The starting design was a 125-residue nanobody modelled against human TATA box-binding protein-like 1. All structures and outcomes described here came from computation, and none was measured in an experiment.

Target sequence: MDADSDVALDILITNVVCVFRTRCHLNLRKIALEGANVIYKRDVGKVLMKLRKPRITATIWSSGKIICTGATSEEEAKFGARRLARSLQKLGFQVIFTDFKVVNVLAVCNMPFEIRLPEFTKNNRPHASYEPELHPAVCYRIKSLRATLQIFSTGSITVTGPNVKAVATAVEQIYPFVFESRKEIL

Starting nanobody: EVQLVESGGGVVQPGGSLRLSCAASGFTISERQMYWYRQAAGIERELIAYIATDGSAHYVDSVKGRFTISRDNSENTMYLQMNSLRAEDTGLYYCARLNFRIGRRSRNSGDYFHWGQGTLVTVSS

Predicted complex (target, then binder):
Amino acid sequence: MDADSDVALDILITNVVCVFRTRCHLNLRKIALEGANVIYKRDVGKVLMKLRKPRITATIWSSGKIICTGATSEEEAKFGARRLARSLQKLGFQVIFTDFKVVNVLAVCNMPFEIRLPEFTKNNRPHASYEPELHPAVCYRIKSLRATLQIFSTGSITVTGPNVKAVATAVEQIYPFVFESRKEIL
Amino acid sequence: EVQLVESGGGVVQPGGSLRLSCAASGFTISERQMYWYRQAAGIERELIAYIATDGSAHYVDSVKGRFTISRDNSENTMYLQMNSLRAEDTGLYYCARLNFRIGRRSRNSGDYFHWGQGTLVTVSS
Repeated sequence: MDADSDVALDILITNVVCVFRTRCHLNLRKIALEGANVIYKRDVGKVLMKLRKPRITATIWSSGKIICTGATSEEEAKFGARRLARSLQKLGFQVIFTDFKVVNVLAVCNMPFEIRLPEFTKNNRPHASYEPELHPAVCYRIKSLRATLQIFSTGSITVTGPNVKAVATAVEQIYPFVFESRKEIL
Repeated sequence: EVQLVESGGGVVQPGGSLRLSCAASGFTISERQMYWYRQAAGIERELIAYIATDGSAHYVDSVKGRFTISRDNSENTMYLQMNSLRAEDTGLYYCARLNFRIGRRSRNSGDYFHWGQGTLVTVSS
């Protein structure tokens, strides 16, 4: 969408989590000894490896399962995952890049208004739940999108979902309802 | 360029029916949540209905049971079927879509909607 330069709600992707498989066994000790930017968590059987370009952190199991975090777009996540696979190939592993999938996306957006959370919650049952003694945000769930929003009285909203499209759709869906519960500035 | 063009408004007697259309261009209507708002003279636009990307429809209480929102993806058009019209339904009817973008912080502060020009509905005897 080409929202023109002036009037659009900004949705900032803060983290993309993806997974892929190498289809080969990975010797974690070898990765720890010969790899760059590596932390070996021997007690739990995994290696953490950091790439700088793009900036991602990979969690590596000997089974060949790899989880990558830290990307700020799905495109960047896939590119970083491929680069991580290449770095393992350079260490001598017979890596085949397979089963790549984005599994979680975290985003934030900020409303230019504060939100009356008790009113919002009352108006949005059963999607909204609000237990302010336990957590300051309203938890809003959209089952069809598998998305969850945390809505703060300040207008700050965090969103998680399976992909960027689901996250963006969740924000689109919530916008008119948070607007209806906005606090007026006097 | 995104455009929304409403049509189908007119003068109708109480109890009558009208069907509004919102023709969209510059984007695929089925990929976005689409809204109908109305504005009576001297008051703010009010949300009346929306259709989600999965096709589910949602209505405010004042129109529930009387209005039906739908879309035709092959024509890239959204519709509002209005039955059992009342004098208080008189107003300018807009279709709308939220403008958002991924990643860039904006300095703007607005309602973030792209609006059509509106189509007038007058309910009078």

Residues are numbered sequentially along each chain, not by an antibody scheme, and belong to the binder unless marked as the target's.

The long CDR3 loop lay alongside a target strand, with Asn99, Arg101 and Gly103 forming backbone hydrogen bonds to target Leu9 and Ile11. CDR1 and CDR2 faced a neighbouring helical surface, where Arg32 made a salt bridge with target Glu172 and Tyr50 rested against target Phe177. In the framework, Glu44 paired with target Arg182. Each round mutated the baseline, meaning the best design up to that point.

## Round 1: positions 100 and 113

In CDR3, Phe100 was mutated to Ile and Phe113 to Leu. Phe100 had touched target Leu9, Ile11, Ala168 and Glu172, and Phe113 had leaned on target Tyr175. Our model estimated that the pair slightly boosted binding, and it became the baseline.

Ile100 kept target Ile11 and Glu172 and added backbone bonding to target Asp2, which also gained salt bridges from Arg32 and Arg97. Leu113 still reached target Tyr175. The new contacts with the target's N-terminus may have helped, but neither mutation could be credited alone.

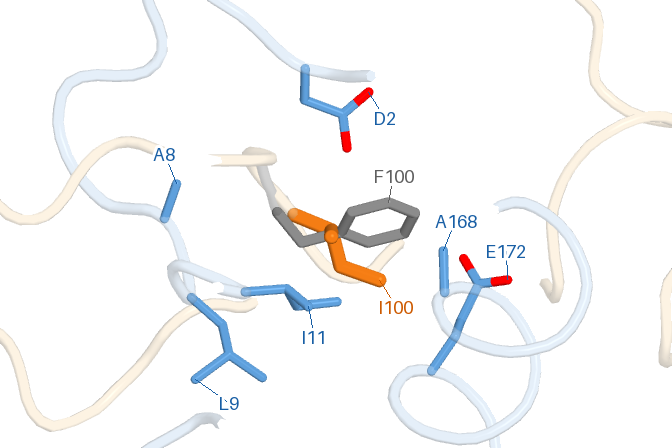
Phe100 (gray) to Ile (orange), with target residues in blue, including Asp2, Ile11 and Glu172. In every panel, a dashed line is a polar contact in that particular model; the text follows the consensus of the predictions, so the two can differ.

## Round 2: positions 101 and 109

Arg101 was mutated to Glu and Ser109 to Ala, both in CDR3. Arg101 had formed a salt bridge with target Asp10, while Ser109 only grazed target Val7. The prediction was that these mutations might render the binder less potent than the baseline, so they were dropped.

Glu101 preserved the backbone pairing but put a negative charge beside target Asp10, making repulsion a likely cause. Ala109 met target Pro112, and the salt bridges to target Asp2 disappeared, so other changes may have contributed.

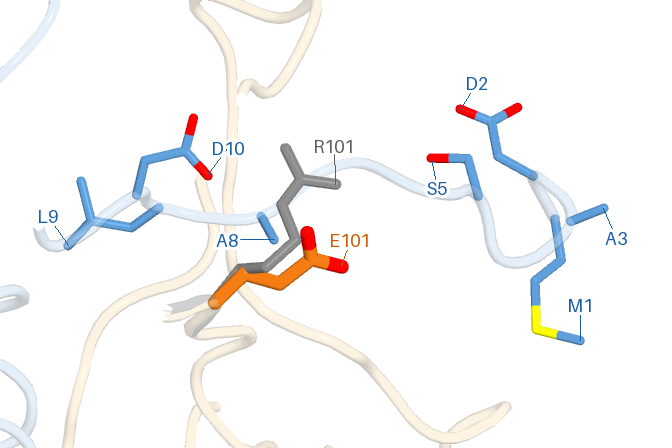
Arg101 to Glu, with target Ala8, Leu9 and Asp10.

## Round 3: positions 53 and 107

Thr53 in CDR2 was mutated to Pro, and Arg107 in CDR3 to Ser. The threonine had brushed target Thr169, and the arginine had lain against target Asp6. This set was predicted to outperform the baseline and was carried forward.

Pro53 settled against target Thr169, His58 gained contact with target Phe177, and Ser107 had no lasting partner. Proline restricts the backbone and may have steadied CDR2, although its effect was not isolated.

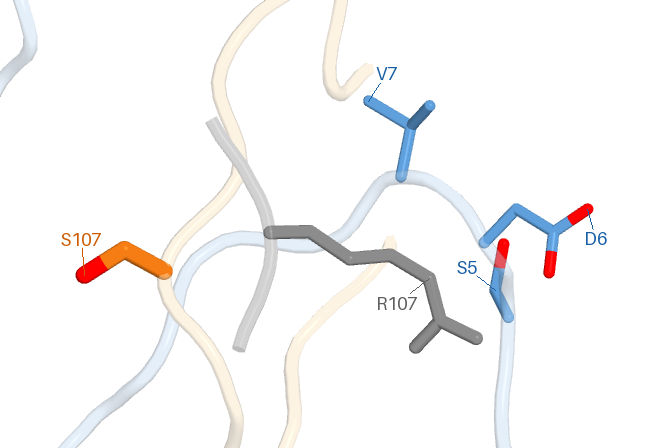
Arg107 to Ser, with target Ser5, Asp6 and Val7.

## Round 4: position 100

Ile100, then touching target Met1, Ile11, Ala168 and Glu172 and bonded through its backbone to target Asp2, was mutated to Trp. Our model estimated that this boosted binding, and Trp100 joined the baseline.

The indole gave up the N-terminal contacts, kept the others, reached target Leu9 and hydrogen-bonded to target Glu172. A larger side chain with a polar group probably suited this partly greasy, partly acidic space between strand and helix.

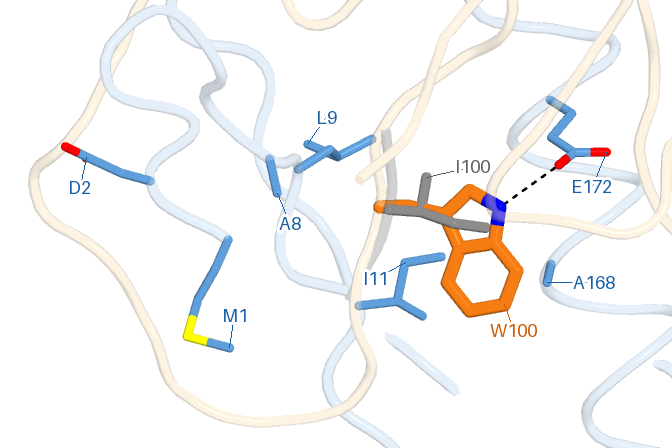
Ile100 to Trp, with target Leu9, Ile11, Ala168 and Glu172.

## Round 5: position 33

Gln33 in CDR1 was mutated to Val. It had touched target Glu172 and Gln173, hydrogen-bonding to the former through both backbone and side chain. The calculation suggested that valine might make the binder more potent, and it was kept.

Val33 retained the backbone bond and close contact with target Glu172. Nearby, Tyr50 gained a hydrogen bond to target Gln173, and the Glu31 backbone gained one to target Lys165. Since position 33 itself lost contacts, the benefit may have been indirect, with a compact side chain letting its neighbours settle.

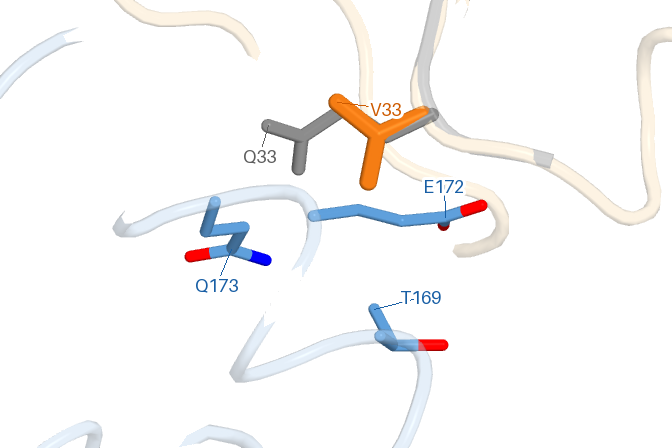
Gln33 to Val, with target Thr169, Glu172 and Gln173.

## Round 6: position 101

Arg101, which lay against target Ala8 and bridged to target Asp10, was mutated to Lys. In predicted binding the variant roughly matched the baseline, so arginine stayed.

Lys101 kept the strand pairing and the contact with target Ala8 but lost the salt bridge. That bridge therefore seemed dispensable, which pointed toward repulsion, more than a missing bridge, as glutamate's problem in round 2.

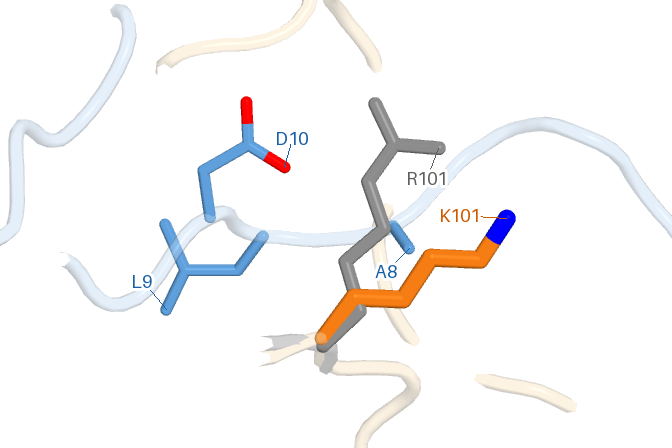
Arg101 to Lys, with target Ala8, Leu9 and Asp10.

## Round 7: positions 33 and 52

Val33 was mutated to Lys, and Ala52 in CDR2 to His. Val33 had sat against target Glu172, while Ala52 just reached target Gln173. Our model estimated that the pair greatly diminished binding, and it was discarded.

The binder could no longer be placed reliably, leaving no contacts to interpret. The larger side chains may have crowded the helical surface, but either or both could have been responsible.

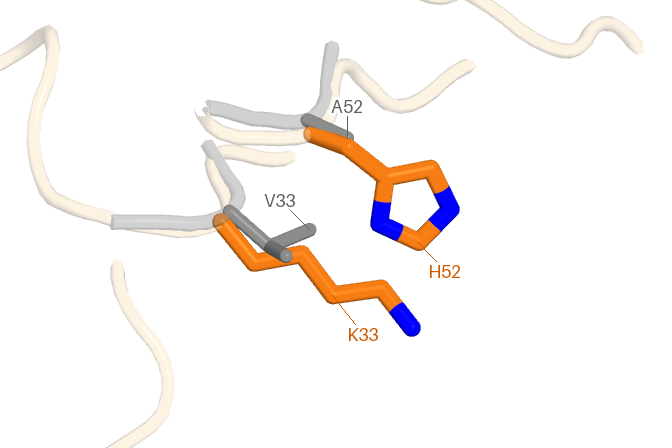
Val33 to Lys and Ala52 to His, with the old binder laid onto the new pose and no target residue near enough to draw.

## Round 8: position 103

Gly103 in CDR3, whose backbone paired with target Ile11, was mutated to Trp. The prediction was that this might leave the binder less potent, so glycine remained.

Trp103 kept the pairing and added contact with target Leu12, while Glu31 lost its bond to target Lys165. These contacts did not clearly explain the decline. Possibly the loop relied on glycine's backbone freedom.

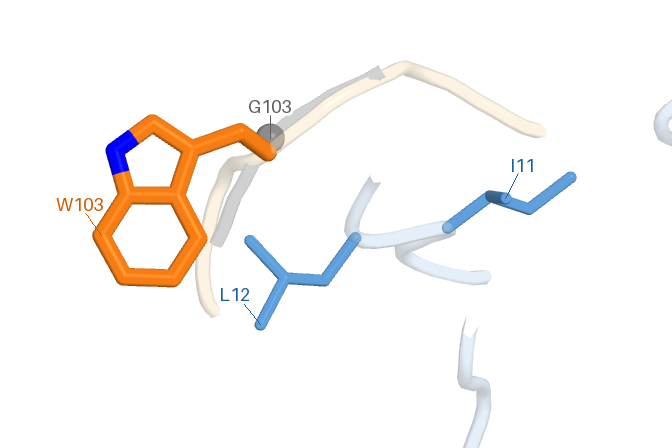
Gly103 to Trp, with target Ile11 and Leu12.

## Round 9: positions 50 and 104

Tyr50 in CDR2 was mutated to Ile, and Arg104 in CDR3 to Lys. Tyr50 had bonded to target Gln173 and touched target Phe177, while Arg104 skimmed target Asp10 and Leu12. The set's computed standing was about level with the baseline, which was retained.

Ile50 held only target Phe177, and Lys104 stayed peripheral. Nonpolar contact at position 50 may thus have been sufficient without the hydrogen bond.

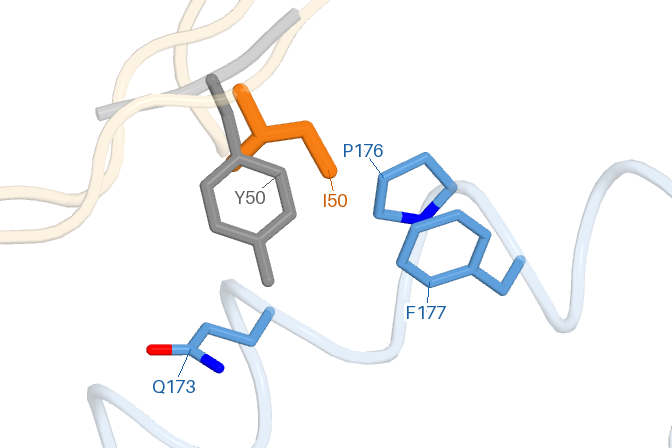
Tyr50 to Ile, with target Gln173, Pro176 and Phe177.

## Round 10: positions 58 and 105

His58 in CDR2 and Arg105 in CDR3 were each mutated to Trp. His58 had touched target Phe177, and the Arg105 backbone had bonded to target Asp10. Our model estimated essentially no change in binding, and neither mutation was kept.

Trp58 still met target Phe177, while Trp105 exchanged the backbone bond for contact with target Leu12. Extra aromatic surface apparently offered little here.

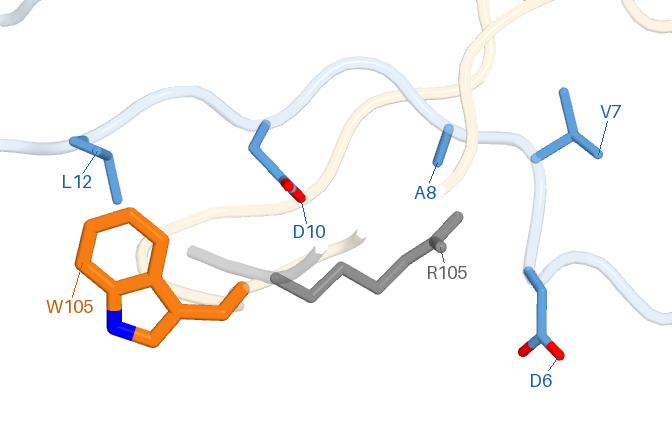
Arg105 to Trp, with target Asp10 and Leu12.

## Round 11: positions 58 and 100

His58, beside target Phe177, was mutated to Leu, and Trp100, between the target's strand and helix, to Arg. The modelling suggested that the binder might be about equally potent, so the baseline stood.

Leu58 maintained its contact. Arg100 lost target Ala168 but touched target Leu9 and Ile11 and formed a salt bridge with target Glu172. Its long hydrocarbon stem and charged tip plausibly covered both roles of the indole.

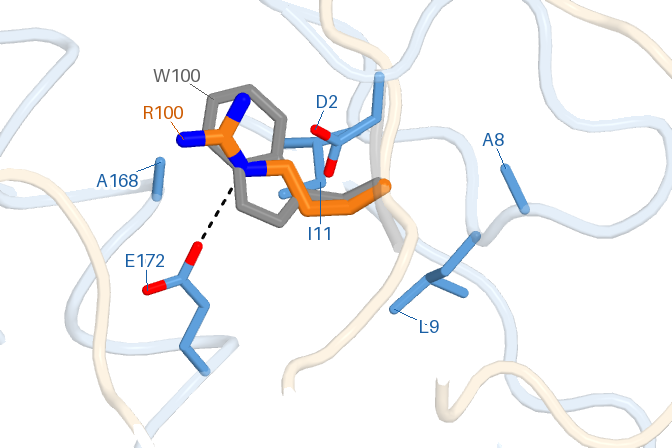
Trp100 to Arg, with target Leu9, Ile11, Ala168 and Glu172.

## Round 12: positions 35 and 112

Tyr35 in CDR1 was mutated to Arg, and Tyr112 in CDR3 to Phe. Tyr35 had covered target Pro176 and bonded to the backbone of target Glu172. Tyr112 had nestled among target Val7, Ala8, Leu9, Pro112 and Tyr175. This set was predicted to fall far below the baseline and was dropped.

Phe112 kept all those neighbours, whereas Arg35 retained the hydrogen bond but lost target Pro176. Tyr50, Glu31 and Arg105 also lost hydrogen bonds. Replacing the ring at position 35 with a charge was the likelier cause, though it was not tested alone.

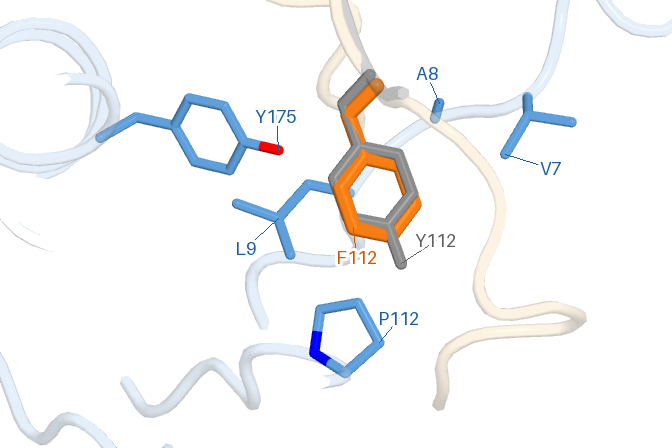
Tyr112 to Phe, with target Val7, Ala8, Leu9, Pro112 and Tyr175.

## Round 13: positions 99 and 100

Asn99 was mutated to Trp and Trp100 to Tyr. Asn99 had touched target Ala8 and paired with target Leu9, while Trp100 had spanned strand and helix and bonded to target Glu172. Our model estimated that binding hardly changed, and the baseline was retained.

Trp99 made the same contacts as asparagine, and Tyr100 kept the indole's neighbours without its hydrogen bond. Filling that space may have mattered more than the bond.

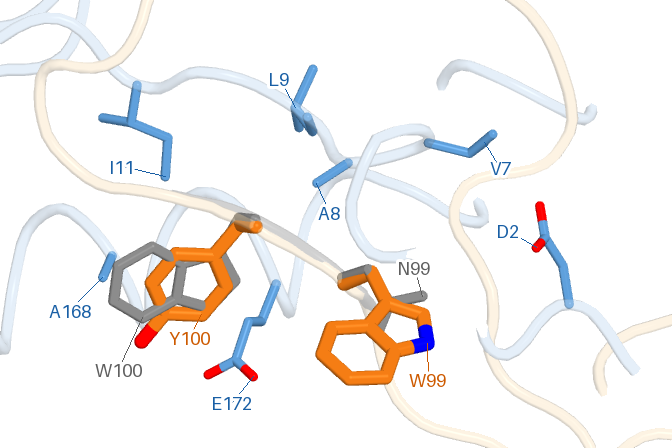
Asn99 to Trp and Trp100 to Tyr, with target Ala8, Leu9, Ile11 and Glu172.

## Round 14: position 108

Asn108 in CDR3, by then without a persistent target partner, was mutated to Pro. The binder was expected to be about as potent as the baseline, so asparagine stayed.

Pro108 only brushed target Asp6 and Val7, suggesting that this part of the loop contributed little.

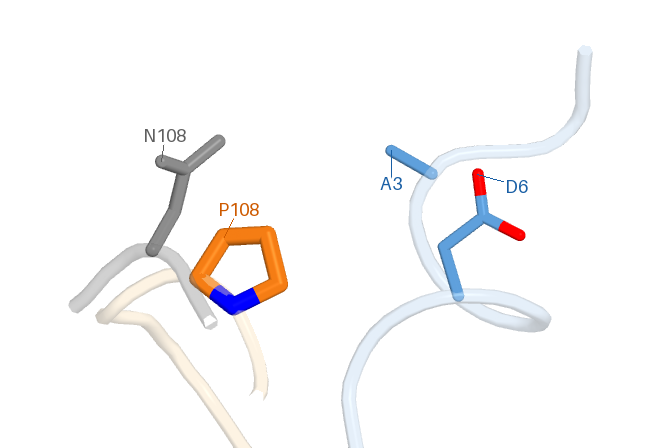
Asn108 to Pro, with target Ala3 and Asp6.

## The resulting design

The best design overall came from round 5. It carried Gln33 to Val, Thr53 to Pro, Phe100 to Trp, Arg107 to Ser and Phe113 to Leu. It was predicted to bind far better than the start, with a confidently modelled interface.

Final sequence: EVQLVESGGGVVQPGGSLRLSCAASGFTISERVMYWYRQAAGIERELIAYIAPDGSAHYVDSVKGRFTISRDNSENTMYLQMNSLRAEDTGLYYCARLNWRIGRRSSNSGDYLHWGQGTLVTVSS

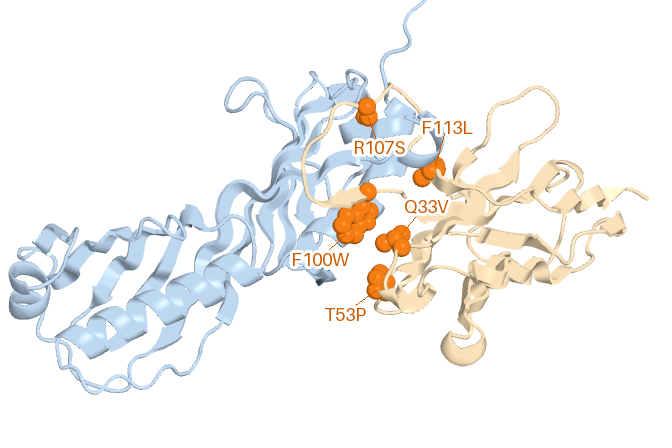
The whole final complex, with the target pale blue, the binder pale orange and side chains that differ from the start as orange spheres.

## What the target wanted

Along the target strand, the predictions favored backbone pairing from binder positions 99, 101 and 103. Position 99 appeared permissive, 101 accepted Arg or Lys, and 103 did better as Gly than Trp. At 100 they favored a large side chain reaching target Leu9, Ile11 and Glu172: Trp beat Ile, and designs with Arg or Tyr kept level alongside a second mutation.

On the helical surface, they favored compact Val33, Tyr35 over target Pro176 and possibly Pro53 against target Thr169. Positions 50 and 58 tolerated different side chains that still reached target Phe177. Leu98, Tyr112 and Leu113 surrounded target Tyr175, while the salt bridges from Arg32 and Glu44 persisted but were never probed by mutation.

The predictions argued against bulk at 103 and, less certainly because the mutations came in pairs, against an acid at 101, Arg at 35, and Lys at 33 together with His at 52.